The nanobody covered a mostly helical patch on a bacterial glutaredoxin: a short loop, the exposed face of the helix that follows it, and part of a neighbouring helix. Much of this surface is nonpolar, with charged side chains along its edge.

Target sequence: MSAITVYTKPTCPYCLAAKALLRSKGVAFNEISIEGDAAKTREMIERSGRRTVPQIYIGDTHVGGFDDLHALDAQGGLDTLLAATV

Starting nanobody: QVQLQESGGGLVQPGGSLRLSCAASGFTYSHDVMSWVRQAPGEGREWVSDIVSVGNLIYYADSVKGRFTIARDNVKNTLYLLMDSLKSDDTAVYYCAREVIIEELNEEETYWGQGTQVTVSS

The predicted pose of the binder on its target:
Amino acid sequence: MSAITVYTKPTCPYCLAAKALLRSKGVAFNEISIEGDAAKTREMIERSGRRTVPQIYIGDTHVGGFDDLHALDAQGGLDTLLAATV
Amino acid sequence: QVQLQESGGGLVQPGGSLRLSCAASGFTYSHDVMSWVRQAPGEGREWVSDIVSVGNLIYYADSVKGRFTIARDNVKNTLYLLMDSLKSDDTAVYYCAREVIIEELNEEETYWGQGTQVTVSS
């Protein structure tokens, strides 16, 4: 079971980018599509306070969208967070 | 329909080099991820490298960083993997993969090539 969750849609270029970045770290993640799924859409919005995809969680930490994940990685913080969680 | 055809594999000594190619045919997409994935005998598939169209991002597995280079020629619709400093544990079938967004179907699809064998043996 993965400690990492990514909320996505099928037609989402930055969802592809987020998954690629996580794949580059050698980690497994649980993808939750919100497309056509009102319950999962509500879950994402209530959990994150955001209405857009992707939304990335590493453990209980809300990283944000792809730009947030990318920035965290560029700062070295993503490797640290993954080591503490995975 | 997208088709992927790998080539350039072969037998090489440790420390040697190879360049793999993956010719993509069918249609051109503005949003995709192209990847190299390898599978050694008796093992699962191991992701090697991605090139991501949005953001022009490139990622490598730690096991190949500094030795492998991914590149893409959008005019020829061809993906490359330049492999240097090859080791015996790089021996595997190397697959090209392409994740594409198909907007008219509201779907993400992944396509795979047939693979090309790379053998590193003294």

All structures and binding outcomes here were computed, and none came from an experiment. Numbering runs sequentially along each chain rather than following an antibody scheme.

In the starting model, the nanobody's CDR2 lay along the helices, CDR1 touched target P13 and L16, and CDR3 reached the loop. Binder D50 and E99 formed salt bridges with target R23, while binder E108 paired with target K19. Each round made one mutation in the best nanobody so far, called the baseline.

## Round 1: V54->I

According to the structural model, V54->I left binding essentially unaffected. This CDR2 position rested against target P13 and Y14 with either side chain. Isoleucine's extra carbon found no new partner, and the baseline kept valine.

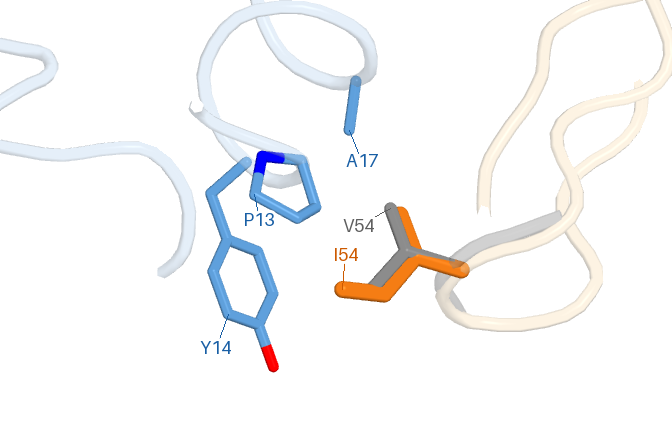
V54->I beside target P13, Y14 and A17, with the old side chain in gray, the new one in orange and target residues in blue. Here and below, any dashes link polar atoms that lie close in one sampled model; the description keeps to bonds found in a majority of the models.

## Round 2: I101->L

For the I101->L variant, binding probably persisted unchanged. In CDR3, isoleucine nestled against target T11, C12, P13 and L16, where the loop meets the helix. Leucine reached the same residues, suggesting that a nonpolar side chain of equal size could serve despite different branching. Isoleucine stayed.

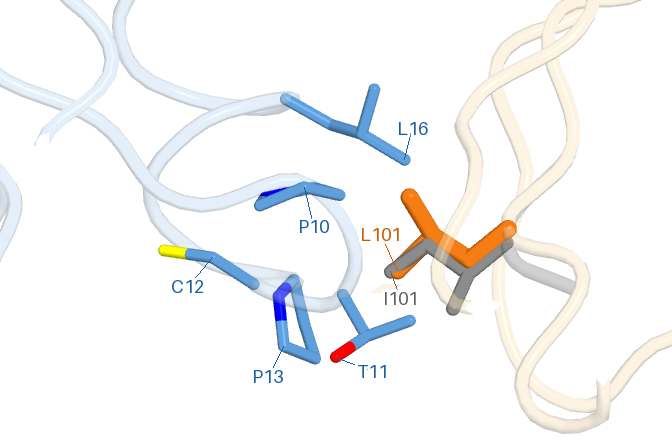
I101->L with target P10, T11, C12, P13 and L16.

## Round 3: E107->I

For predicted binding, E107->I was beneficial, and it entered the baseline. This CDR3 residue only grazed target P10 and T11 before and after, so the contacts did not explain the gain. Removing a charge from a very acidic binder loop may have helped.

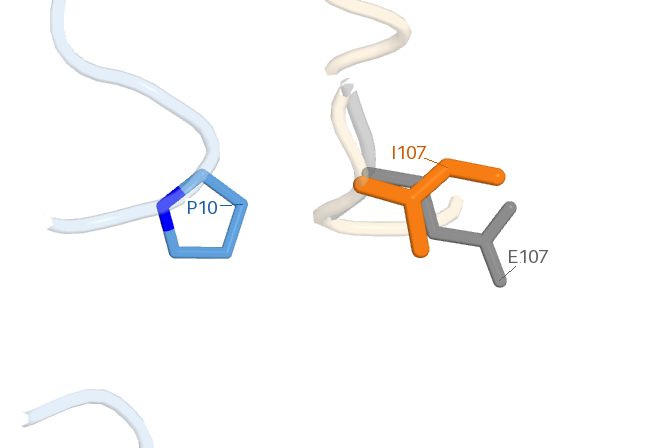
E107->I near target P10.

## Round 4: Y59->V

The computed outcome of Y59->V was a large loss of binding. The CDR2 tyrosine had lain across target A20, L21 and S24, and with valine the nanobody could not be placed reliably. A short, branched side chain probably lacked the reach to cover that stretch of helix. The mutation was dropped.

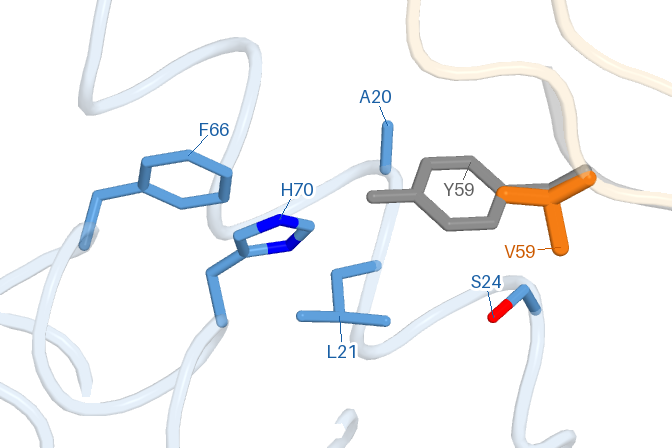
Y59->V laid onto the earlier design's pose, with target A20, L21, S24, F66 and H70.

## Round 5: I101->Y

With I101->Y, modelled binding was far worse than that of the baseline, which stood. Isoleucine had fitted against target T11, C12, P13 and L16, whereas the tyrosine variant gave no trustworthy complex. Its rigid ring may have been too bulky for that corner.

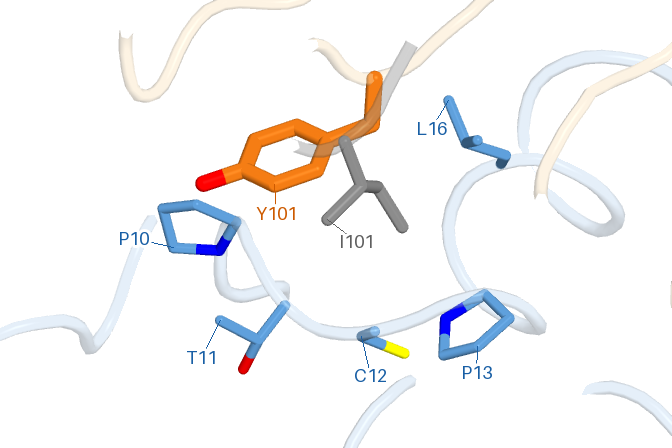
I101->Y beside target residues P10 through P13 and L16.

## Round 6: I101->A

My read on I101->A was a large drop in predicted affinity. Alanine still touched target T11 and L16 but lost C12 and P13, probably leaving the corner underfilled. New contacts elsewhere did not compensate: binder V33 met target A20, and binder E99 gained packing against target L16 and a salt bridge to K19. Isoleucine was retained.

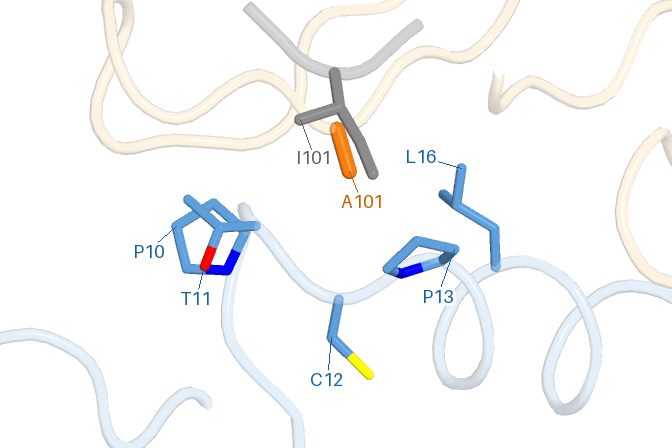
I101->A with target T11, C12, P13 and L16.

## Round 7: L57->H

In the model, L57->H sharply decreased binding and was discarded. The CDR2 leucine had leaned on target F66, while the histidine variant had no dependable binding position. A more polar, differently shaped side chain was plausibly a poor replacement against that hydrophobic ring.

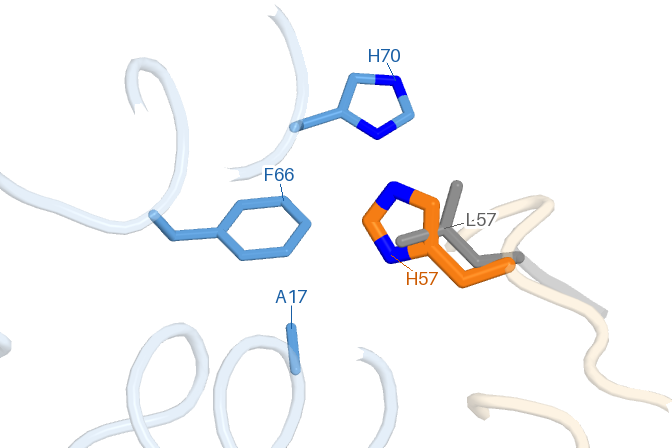
L57->H overlaid on the earlier design's pose, with target A17, F66 and H70.

## Round 8: E108->T

For the E108->T variant, predicted binding improved. The CDR3 glutamate had touched target L16 and paired with K19, but it also sat near the negatively charged target E31. Threonine instead made a hydrogen bond to the backbone of target P10.

Meanwhile, binder E99 left target R23 and took over the L16 and K19 contacts. Relief of charge repulsion and the new hydrogen bond may both have contributed. T108 joined I107 in the baseline.

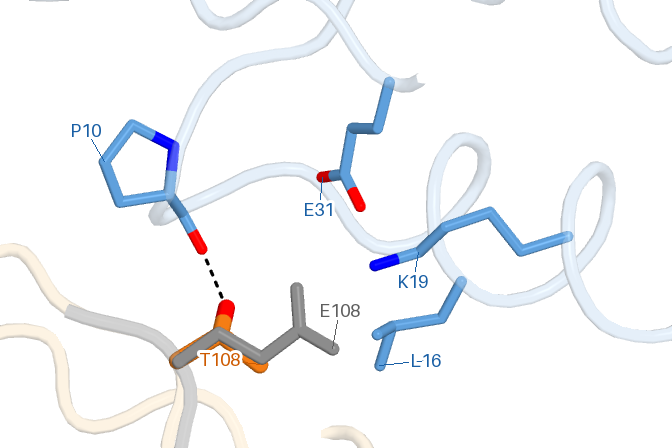
E108->T among target P10, L16, K19 and E31.

## Round 9: I107->M

For modelled binding, I107->M was neutral. Methionine, like isoleucine, merely brushed target P10 and T11. Side-chain shape seemed to matter little between these two nonpolar options at the rim of the interface, and I107 remained.

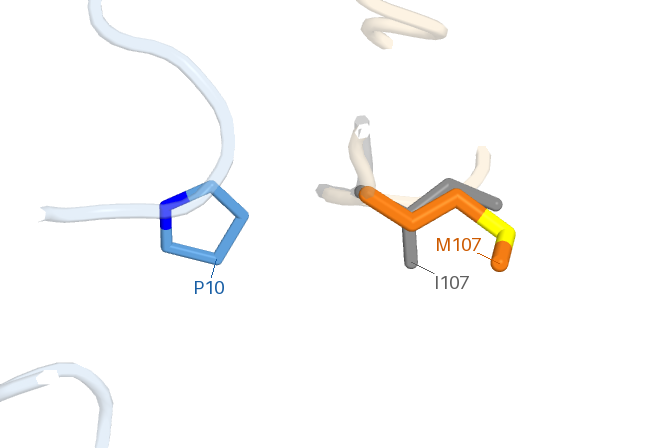
I107->M next to target P10.

## Round 10: D50->Y

The predicted result of D50->Y was a severe loss of binding. Aspartate, at the start of CDR2, had formed a salt bridge with target R23, and no convincing arrangement emerged with tyrosine. The swap removed a charge and added bulk, either of which could have hurt. The baseline kept D50.

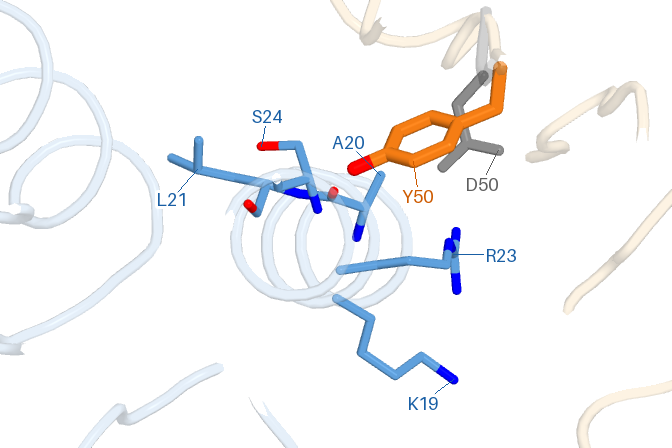
D50->Y laid onto the earlier design's pose, with target K19, A20, L21, R23 and S24.

## Round 11: D50->W

With D50->W, expected binding fell far below that of the baseline. Tryptophan traded the salt bridge for packing against target A20 and S24, while binder E99 regained target R23. Since the arginine still had a partner, the large ring itself may have been part of the problem. Aspartate stayed.

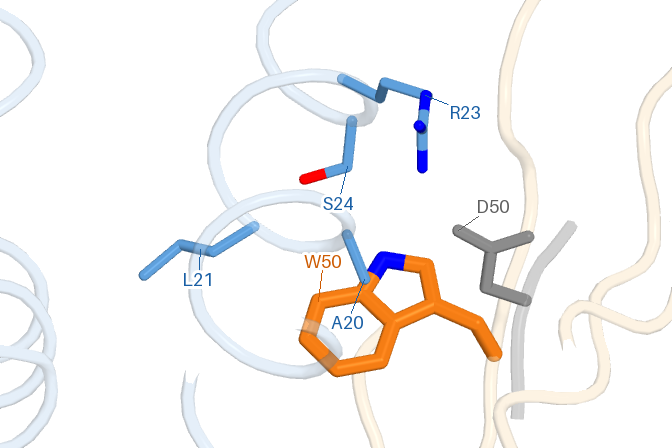
D50->W beside target A20, L21, R23 and S24.

## Round 12: E99->Y

I read E99->Y as a loss in predicted affinity. This CDR3 glutamate had rested on target L16 and formed a salt bridge with K19, whereas tyrosine only skimmed target L16 and R23. A neutral ring apparently could not replace an acid beside this basic patch, so E99 was kept.

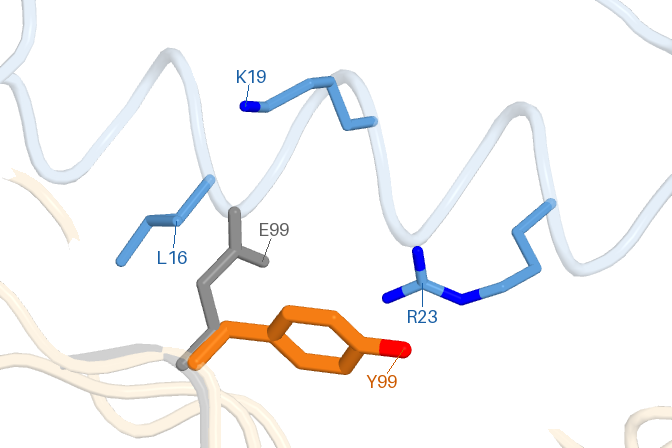
E99->Y with target L16, K19 and R23.

## Round 13: I101->F

According to the model, I101->F greatly decreased binding and was set aside. Isoleucine's fit against target T11, C12, P13 and L16 gave way to an uncertain placement of the whole nanobody. Phenylalanine lacks tyrosine's hydroxyl, so their shared outcome pointed to the aromatic ring as the likely obstacle.

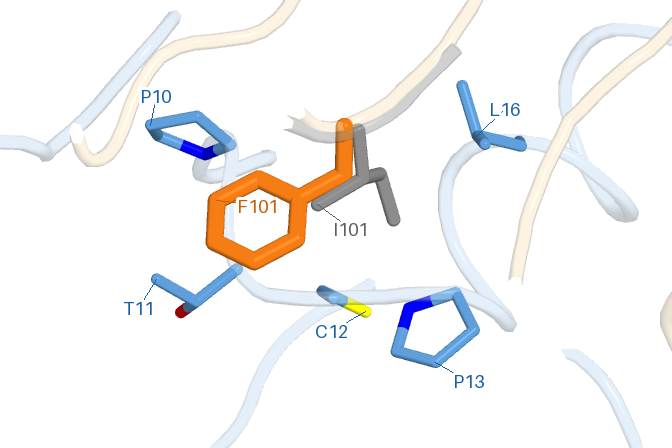
I101->F alongside target P10, T11, C12, P13 and L16.

## Round 14: Y59->W

For the Y59->W variant, computed binding improved. Tryptophan kept tyrosine's contacts with target A20 and L21, gave up S24, and added A17 and F66. Its broader ring spanned nonpolar residues on both helices, a plausible source of the gain.

The neighbours adjusted too. Binder V33 gained target A20, binder W47 lost target S24, and the salt bridge to target R23 passed from binder D50 to E99. W59 was carried forward with I107 and T108.

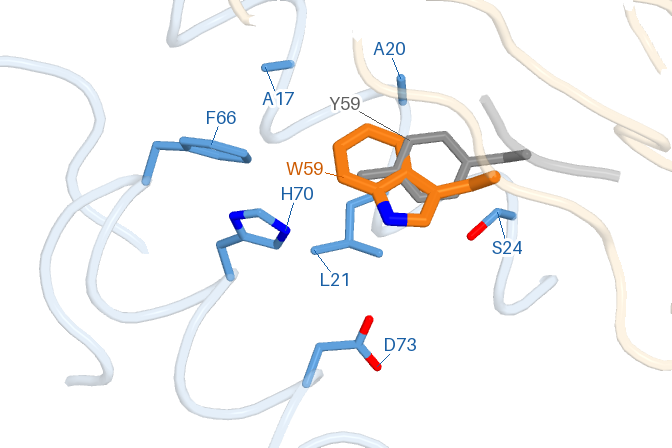
Y59->W among target A17, A20, L21, S24 and F66.

## Round 15: I101->S

For predicted binding, I101->S was strongly detrimental. Serine made a hydrogen bond to the backbone of target P10 but surrendered the packing against T11, C12, P13 and L16. Elsewhere, binder W47 and W59 picked up target S24, W59 lost target A17, and binder D50 paired with target R23 again. The new interactions apparently could not replace isoleucine's nonpolar bulk, and the baseline held.

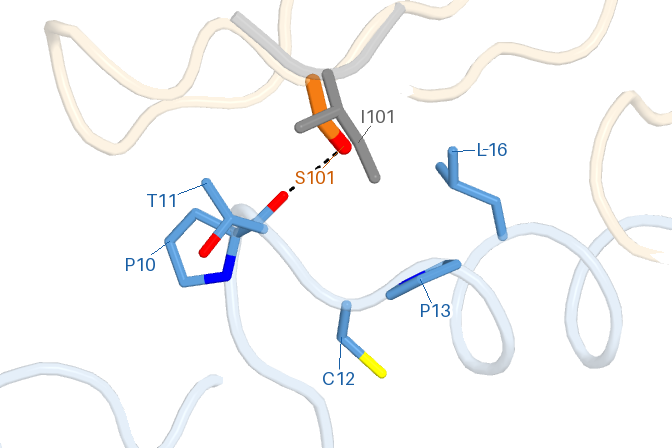
I101->S with target residues P10 through P13 and L16.

## Round 16: E99->H

The modelled outcome of E99->H was a large loss of binding. By now the glutamate touched target L16 and bridged both K19 and R23. The histidine variant could not be positioned with confidence, probably because it offered those basic residues no negative charge. E99 remained.

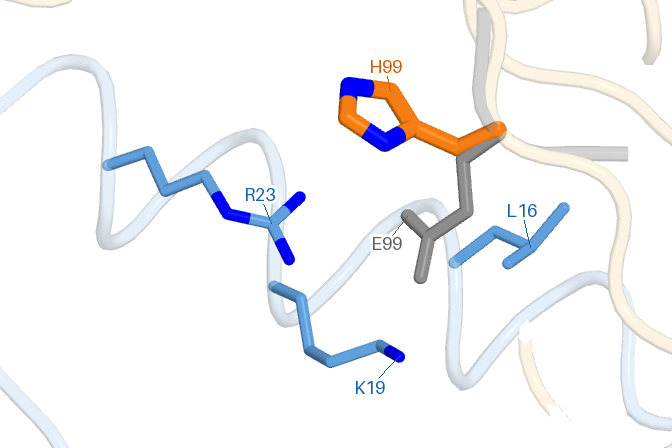
E99->H overlaid on the earlier design's pose, with target L16, K19 and R23.

## The resulting design

The best design combined E107->I, E108->T and Y59->W. Its predicted binding was far better than that of the starting nanobody, and its interface was modelled with confidence, although binder K65 sat near the like-charged target K25.

Final sequence: QVQLQESGGGLVQPGGSLRLSCAASGFTYSHDVMSWVRQAPGEGREWVSDIVSVGNLIWYADSVKGRFTIARDNVKNTLYLLMDSLKSDDTAVYYCAREVIIEELNITETYWGQGTQVTVSS

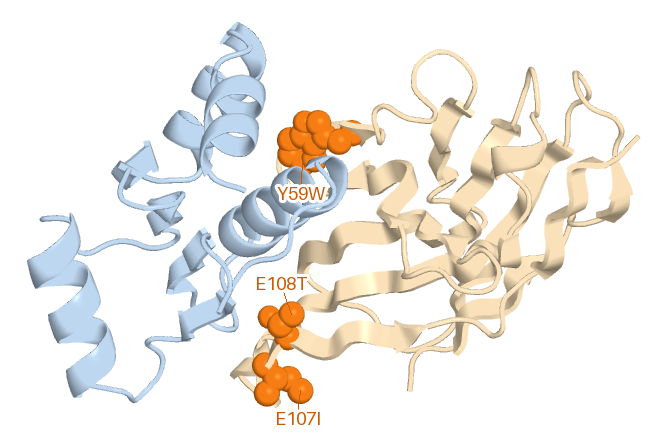
The whole final complex, with the target in pale blue, the binder in pale orange and side chains that differ from the start as orange spheres.

## What this target wanted

The predictions favored nonpolar side chains sized to each part of the surface. Binder position 101 did best with isoleucine or leucine against the target's loop and L16, while alanine, serine, phenylalanine and tyrosine were all very costly. Position 59 instead rewarded a broad aromatic, with tryptophan ahead of tyrosine and valine far behind. Leucine at 57 suited target F66 much better than histidine, and position 54 accepted valine or isoleucine.

Around that core, the predictions favored carefully placed charge: glutamate at binder 99 facing target K19 and R23, a small hydrogen-bonding threonine at 108 instead of an acid near target E31, and isoleucine or methionine over glutamate at 107. Aspartate was the best option tried at 50, although in the final model it rested on target A20 without a salt bridge, so its compact size may have mattered. The changes to avoid, on this evidence, were rings at binder 50, 99 or 101, and shrinking the side chains at 59 or 101.